A glutamate on a helix, near a strand rich in leucine and phenylalanine, marked the binding site on this target, a GIY-YIG domain-containing protein from a Marinilabiliales bacterium. The binder was a nanobody, numbered here sequentially rather than by an antibody scheme. All structures and binding outcomes came from computation, and none was measured.

Target sequence: MKTMYVYILQCNDSTYYTGVTNDIERRLAEHSSGVNKTCYTYKRRPVKLLFFESYSDAVIAIEYEKKIKRWSRRKKEALIKGEYESLPKLSKKHFKS

Starting nanobody: QVQLQESGGGLVQPGGSLRLSCAASGTVDYLYIMGWYRQAPGKERELVASIQNNGSTKYAESVEGRFTISRDNVKNTLYLQMNSLKPEDTAMYYCRDLSTMSWGQGTQVTVSS

The predicted pose of the binder on its target:
Amino acid sequence: MKTMYVYILQCNDSTYYTGVTNDIERRLAEHSSGVNKTCYTYKRRPVKLLFFESYSDAVIAIEYEKKIKRWSRRKKEALIKGEYESLPKLSKKHFKS
Amino acid sequence: QVQLQESGGGLVQPGGSLRLSCAASGTVDYLYIMGWYRQAPGKERELVASIQNNGSTKYAESVEGRFTISRDNVKNTLYLQMNSLKPEDTAMYYCRDLSTMSWGQGTQVTVSS
């Protein structure tokens, strides 16, 4: 079983980046070092990890990443802060805790 | 850059308790994701517990039920309450700001009779 992480970064211009990965520490290091010059975060470094959530099912993780990516700034901030009453019930579908 | 200072380590008997503290300074941003790691002699550094601003926590299986991570956002302080300590918990314990990947200097915990 492969754990997947959905995460949100804050970029230097205060915009948010949403992603999914199987290794959050490696992926954050890749964003910070700029290995992919075409990535949204490349021109907007330094970046800061604000949120992550683990999923045991990669299909579910990818689907949630796609949905959260399209959320408004306000919804993403509510997720980061744990203010779930204004959000779809995504964060309560964890299977690991 | 955030600067992290751990305290509360020491020598304790098996079955005892310790509470580690980590004071954060130097940053103007909120502490979003914090964690405790440990490294025993001859072993790799491992995650013990993490806590996010939204209240989500995660624990290593070896410590679940015995350790509790918490934070005080007013004091910018992270805590690890360690109960029912065992000799295998002996390690250097490190505080980490996972948002910026910054490490503290570590505090030694030794569990021995």
């Amino acid at each position: 079983m492969k754990t997947m992480y959905v995460y949100i970064l804050q970029c230097n211009d205060s915009t948010y980046y949403t992603g999914v990965t199987n290794d959050i520490e490696r992926r954050l290091a890749e964003h910070s070092s700029g290995v992919n010059k075409t990535c949204y975060t490349y021109k907007r470094r330094p970046v800061k990890l604000l949120f992550f959530e683990s999923y045991s099912d990669a299909v579910i993780a990818i689907e949630y990443e796609k949905k959260i990516k399209r959320w408004s700034r306000r919804k993403k901030e509510a997720l980061i802060k744990g203010e779930y009453e204004s959000l779809p019930k995504l964060s309560k579908k964890h299977f690991k805790s | 850059q955030v600067q992290l200072q751990e305290s509360g380590g020491g020598l304790v008997q098996p079955g005892g308790s310790l509470r580690l503290s980590c004071a954060a300074s130097g940053t103007v941003d909120y502490l979003y994701i914090m964690g405790w790691y440990r490294q025993a002699p001859g072993k790799e550094r491992e995650l013990v517990a993490s806590i996010q601003n939204n209240g989500s926590t995660k624990y290593a299986e070896s410590v679940e039920g015995r350790f509790t991570i918490s934070r005080d956002n007013v004091k910018n302080t992270l805590y690890l309450q360690m109960n029912s300590l065992k000799p295998e918990d002996t390690a250097m314990y490190y505080c980490r700001d996972l948002s910026t990947m910054s490490w503290g200097q570590g505090t030694q915990v030794t569990v021995s009779s």

At the start, the binder's CDR loops lay against the target's strand from Lys48 to Phe52, while its Tyr37 and Arg96 engaged that helical glutamate, Glu25. Each candidate added mutations to the best design so far and was compared with it.

The binder with glutamine in place of Tyr32, in CDR1, was predicted to bind about as avidly as the starting design. Tyrosine had packed on the target's Leu50 and Ile80, whereas glutamine made no steady contact. The binder's Met101 gained packing on the target's Ala29, possibly offsetting the loss. The mutation was not kept.

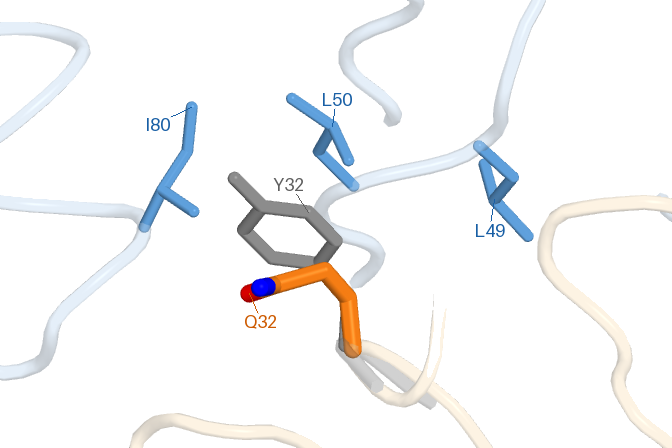
Glutamine in place of Tyr32 near the target's Leu50 and Ile80, with the old side chain gray, the new one orange and target residues blue. In every panel, a dashed line is a polar contact in that particular model; some don't hold up in repeat predictions, and the text doesn't count them.

The variant with phenylalanine in place of Gln52, in CDR2, was a far weaker binder in the prediction and had no reliable pose. Glutamine had packed on the target's Phe52 and hydrogen-bonded to its backbone. A phenyl ring cannot make that bond, which may explain the drop.

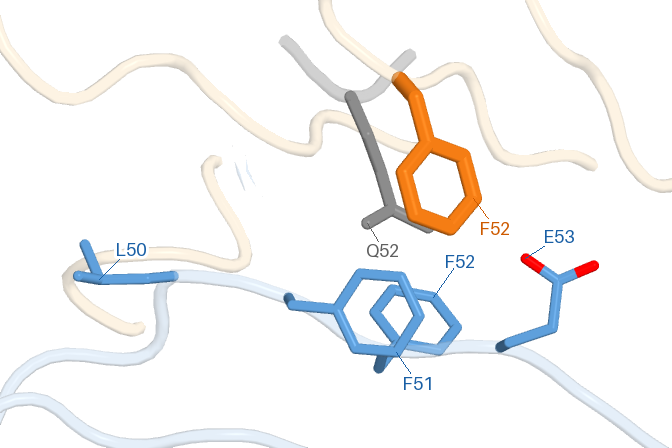
Phenylalanine in place of Gln52, beside the target's Phe51 and Phe52.

With leucine in place of Tyr32, computed affinity sank far below the starting level, and the binder could not be placed with confidence. Losing tyrosine's packing was not a sufficient explanation, since glutamine had lost it too.

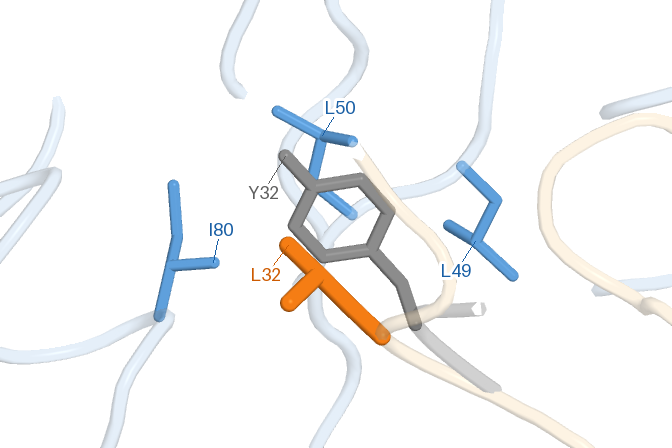
Leucine in place of Tyr32, near the target's Leu50 and Ile80.

After proline in place of Ser99 and isoleucine in place of Thr100, both in CDR3, predicted affinity was much lower and the pose uncertain. Serine had bonded to the backbone of the target's Leu49 through both backbone and side chain, and threonine had packed on the target's Lys48. Proline lacks an amide hydrogen and a hydroxyl, making it a plausible cause, though neither mutation was tested alone.

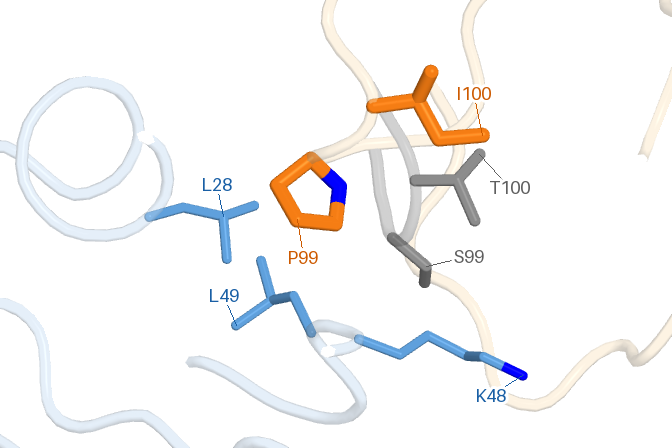
Proline in place of Ser99 and isoleucine in place of Thr100, laid onto the earlier pose by the target's Lys48 and Leu49.

Given tyrosine in place of Asn54, in CDR2, the binder was expected to bind worse. Asparagine had hydrogen-bonded to the target's Tyr84, and no dependable pose emerged with the larger ring, which perhaps did not fit there.

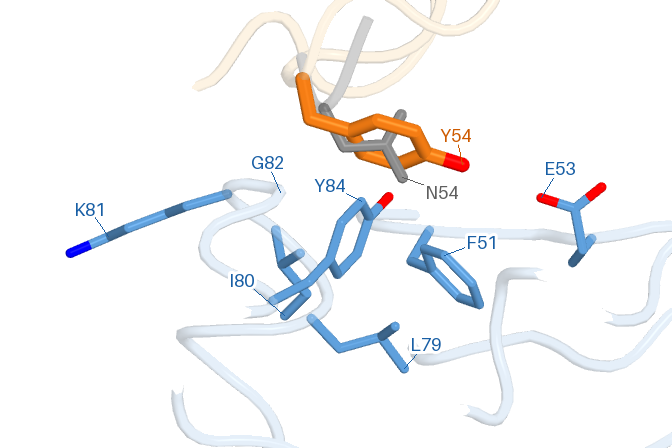
Tyrosine in place of Asn54, laid onto the earlier pose near the target's Ile80 and Tyr84.

With arginine in place of Ser99, the modelled binder held the target far less firmly and lacked a convincing pose. A long, charged side chain probably could not reproduce serine's close hydrogen bonding to the backbone of the target's Leu49.

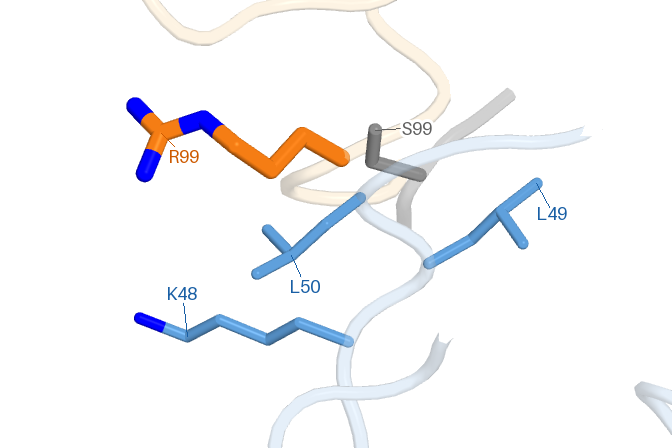
Arginine in place of Ser99, by the target's Lys48 and Leu49.

The binder with glutamine in place of Met101, in CDR3, was predicted to bind more avidly, and became the best design so far. Methionine had packed on the target's Leu28, while glutamine only grazed Leu28 and Glu25. A polar group may have suited this partly charged helix face, but the contacts showed no clear reason for the gain.

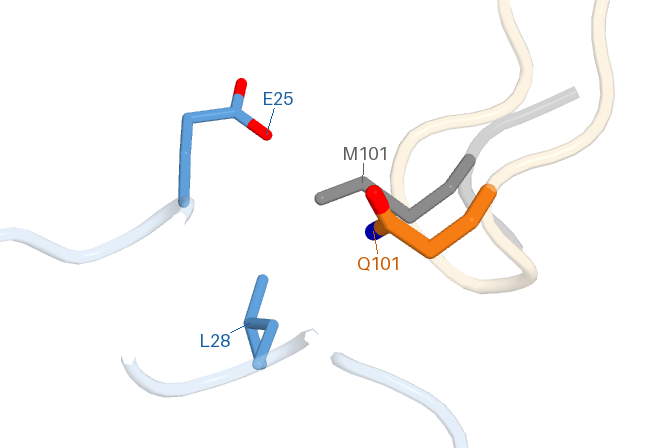
Glutamine in place of Met101, near the target's Glu25 and Leu28.

The variant with glutamate in place of Ser99 was computed to be a far weaker binder, with no trustworthy pose. Either charge had now fared badly here, suggesting that serine's small size and its bonding to the target's Leu49 were what mattered.

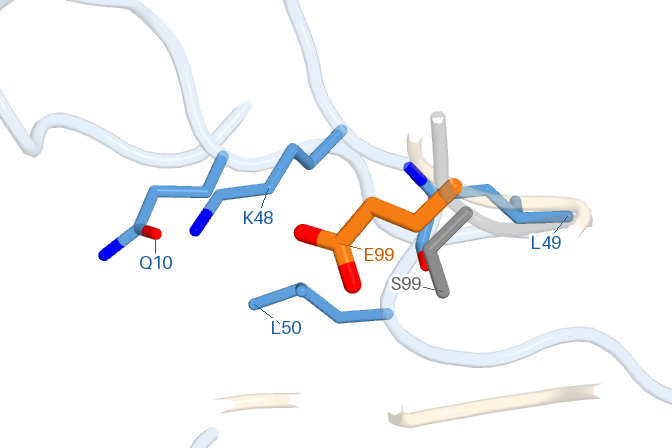
Glutamate in place of Ser99, laid onto the earlier pose by the target's Lys48 and Leu49.

With leucine in place of Tyr32 and aspartate in place of Asn53, in CDR2, predicted affinity fell far below that of the best design so far. Leucine still packed on the target's Leu50 but no longer on Ile80. Aspartate, like asparagine, only brushed the target's Ile80 and Lys81. Leucine alone had already done poorly, so it may have accounted for the fall.

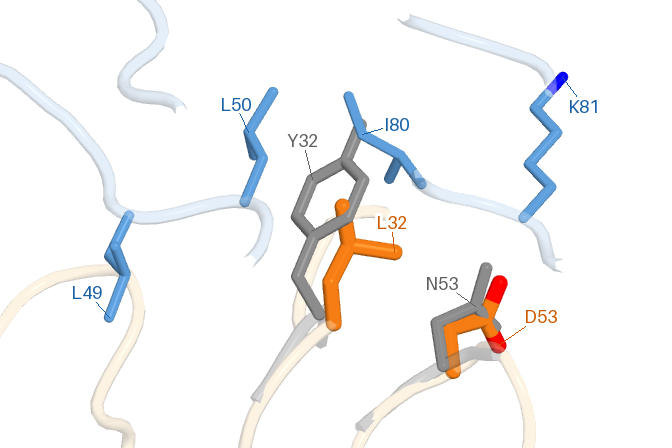
Leucine in place of Tyr32 and aspartate in place of Asn53, near the target's Leu50, Ile80 and Lys81.

After glutamate in place of Tyr32, modelled affinity was lower. Glutamate kept the packing on the target's Leu50 but lost Ile80, while the binder's Tyr37 gained packing on the target's Glu25. A charge against a hydrophobic patch may have carried a cost that neutral glutamine avoided.

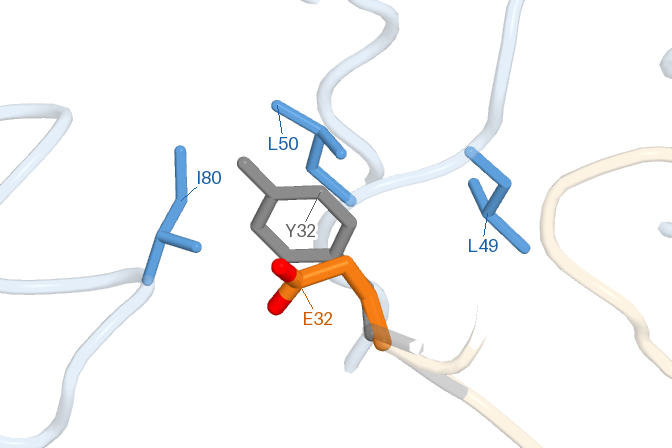
Glutamate in place of Tyr32, near the target's Leu50 and Ile80.

Given leucine in place of Asn53, the binder was expected to bind better, and this candidate was carried forward. Asparagine had made only glancing contact, but leucine packed on the target's Lys81, whose long hydrocarbon stem can accommodate a nonpolar neighbour. The binder's Tyr30 also packed on that lysine, and its Asn54 gained a backbone-to-backbone hydrogen bond with the target's Ile80.

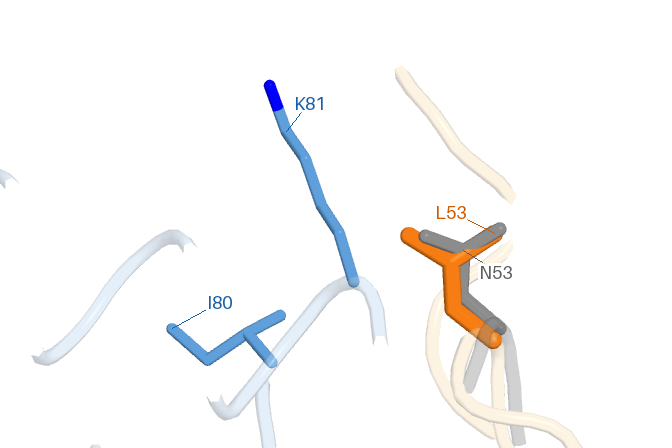
Leucine in place of Asn53, beside the target's Ile80 and Lys81.

With glutamate in place of Arg96, in CDR3, the binder held the target far less firmly in the prediction, and its placement was uncertain. Arginine had formed a salt bridge with the target's Glu25, so reversing the charge probably turned attraction into repulsion.

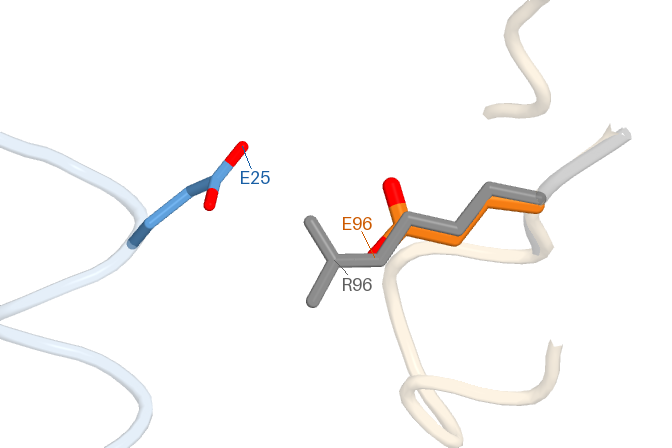
Glutamate in place of Arg96, laid onto the earlier pose opposite the target's Glu25.

The binder with aspartate in place of Asn54 was predicted to bind less avidly. Asparagine had by now been hydrogen-bonding to the backbone of the target's Leu79 and Ile80, and aspartate bonded to Tyr84 instead, perhaps because its side chain cannot donate to a carbonyl. The binder's Lys58 gained packing on the target's Phe52, and its Ser99 lost packing on Lys48.

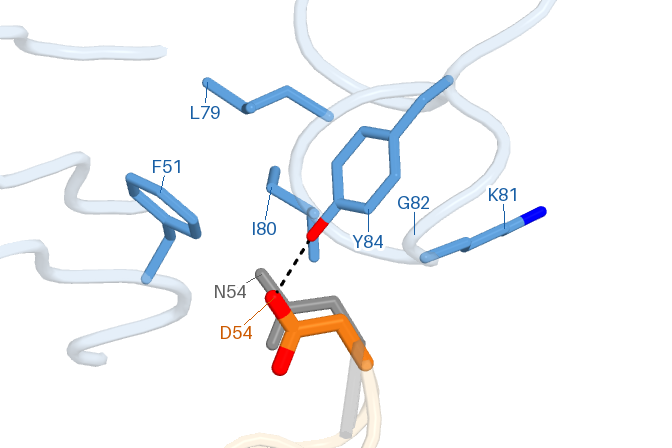
Aspartate in place of Asn54, near the target's Leu79, Ile80 and Tyr84.

The variant with phenylalanine in place of Ser99 was a far weaker binder by computation and had no credible pose. Serine had packed on the target's Lys48 and bonded to Leu49. The result reinforced the inference that this position needed a small hydrogen-bonding residue.

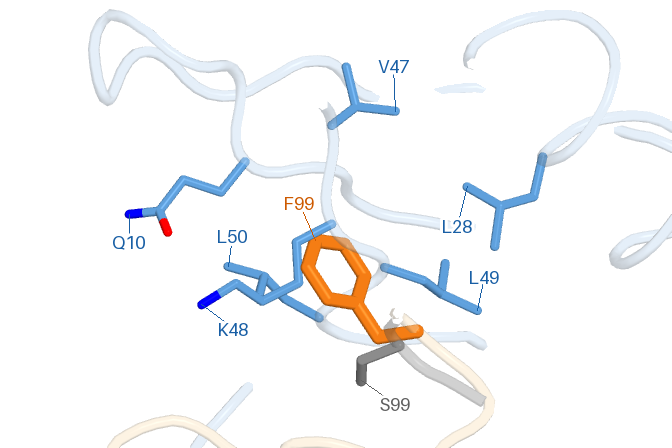
Phenylalanine in place of Ser99, laid onto the earlier pose by the target's Lys48 and Leu49.

With valine in place of Ile33, in CDR1, and arginine in place of Lys58, in CDR2, predicted affinity rose, and both were kept. Isoleucine had packed along the target's Leu49 through Phe52, while valine touched just Leu49 and Phe52. Arginine hydrogen-bonded to the target's Ser54, where lysine had made no steady contact, and the binder's Ser99 gained packing on Leu49. A closer fit, the new bond or both could have helped.

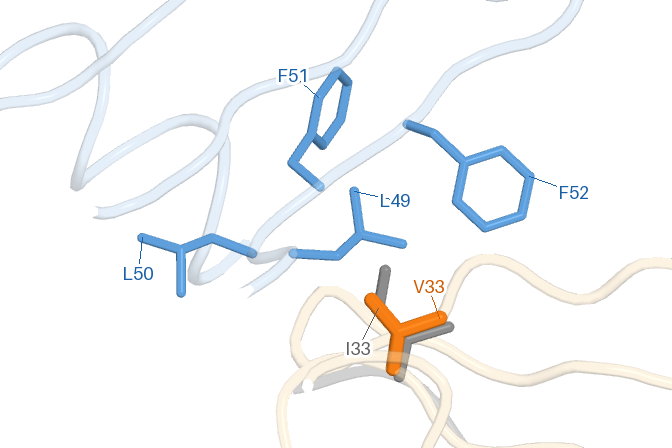
Valine in place of Ile33, against the target's Leu49 to Phe52.

After methionine in place of Asp29, in CDR1, and isoleucine in place of Thr100, computed affinity was lower. Methionine gave up aspartate's salt bridge with the target's Lys48 and made no lasting contact, while isoleucine packed on that lysine as threonine had. The binder's Gln101 lost a hydrogen bond to the target's Ser32, and its Asn54 gained one to Tyr84. The effects of the two mutations could not be separated.

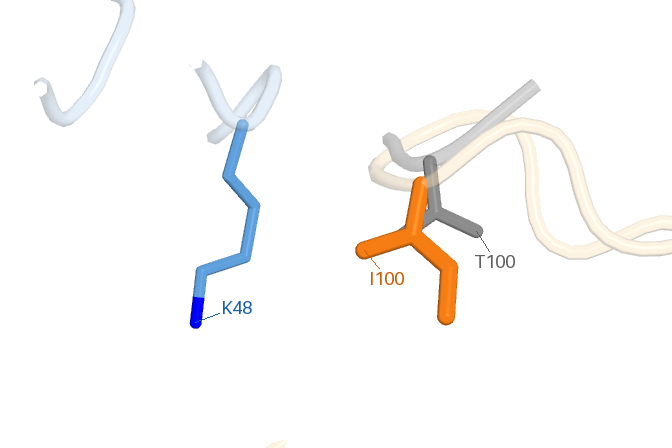
Isoleucine in place of Thr100, beside the target's Lys48.

Given methionine in place of Val33, the binder was expected to bind far worse. Methionine added the target's Phe51 to valine's contacts, and the binder's Asn54 bonded to Tyr84. However, the binder's Tyr32, Ser99 and Gln101 lost contacts with the target's Lys48, Leu49 and Ser32, respectively. The longer side chain may have pushed the surrounding loops out of position.

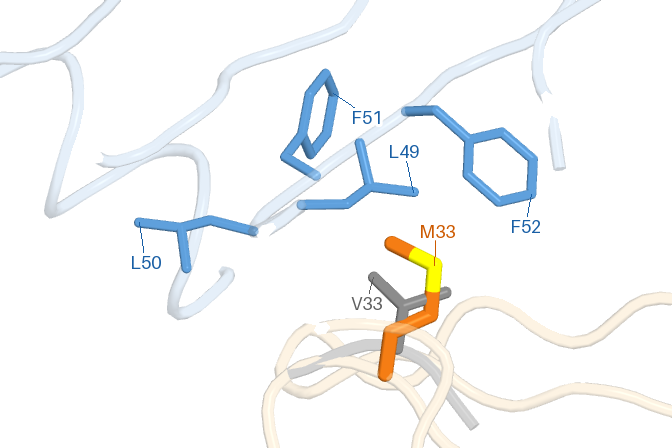
Methionine in place of Val33, against the target's Leu49 to Phe52.

With isoleucine in place of Leu98, in CDR3, the modelled binder held the target more firmly and became the best design so far. Both side chains only skimmed the target's Leu28 and Leu49, and leucine had also brushed Glu25. These contacts did not explain the gain.

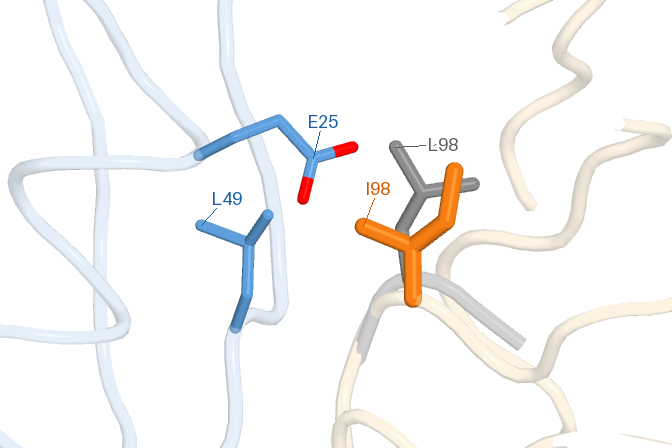
Isoleucine in place of Leu98, near the target's Glu25 and Leu49.

The binder with glutamine in place of Tyr30, in CDR1, was predicted to bind about as avidly as the best design so far, and was not adopted. Tyrosine's packing on the target's Lys81 disappeared, as did the salt bridge between the binder's Asp29 and the target's Lys48, suggesting that neither was essential.

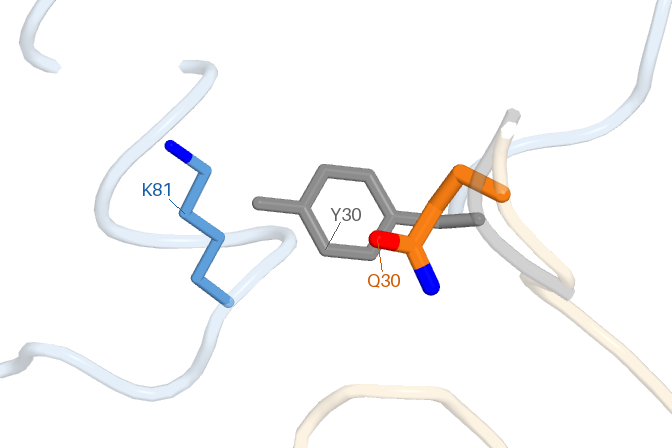
Glutamine in place of Tyr30, near the target's Lys81.

The best design overall carried Val33, Leu53, Arg58, Ile98 and Gln101. It was predicted to bind far better than the starting nanobody, with a confidently modelled interface.

Final nanobody: QVQLQESGGGLVQPGGSLRLSCAASGTVDYLYVMGWYRQAPGKERELVASIQLNGSTRYAESVEGRFTISRDNVKNTLYLQMNSLKPEDTAMYYCRDISTQSWGQGTQVTVSS

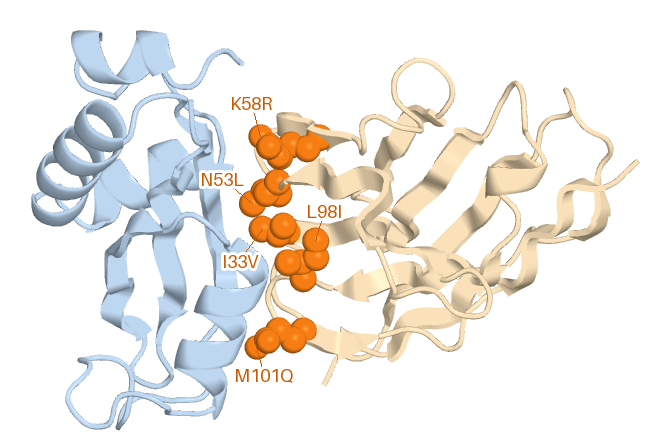
The whole final complex, with the target pale blue, the binder pale orange and side chains that differ from the start as orange spheres.

Overall, the predictions favored a binder that met the target's strand backbone with hydrogen bonds, from Ser99 to the target's Leu49 and from Gln52 to the target's Phe52, and that set the positive Arg96 against the target's Glu25. Around these anchors they favored a compact, branched side chain at binder position 33, tyrosine at 32 over the target's Leu50 and Ile80 (though glutamine was tolerated), leucine at 53 against Lys81 and isoleucine at 98. Polar residues suited the edges: asparagine at 54, glutamine at 101 near the target's Ser32, and arginine at 58 reaching the target's Tyr5 and Ser54, although that arginine was only introduced together with Val33. The predictions disfavored every replacement tried for the binder's Ser99, along with phenylalanine at 52, glutamate at 96, methionine at 33, leucine or glutamate at 32, and tyrosine or aspartate at 54.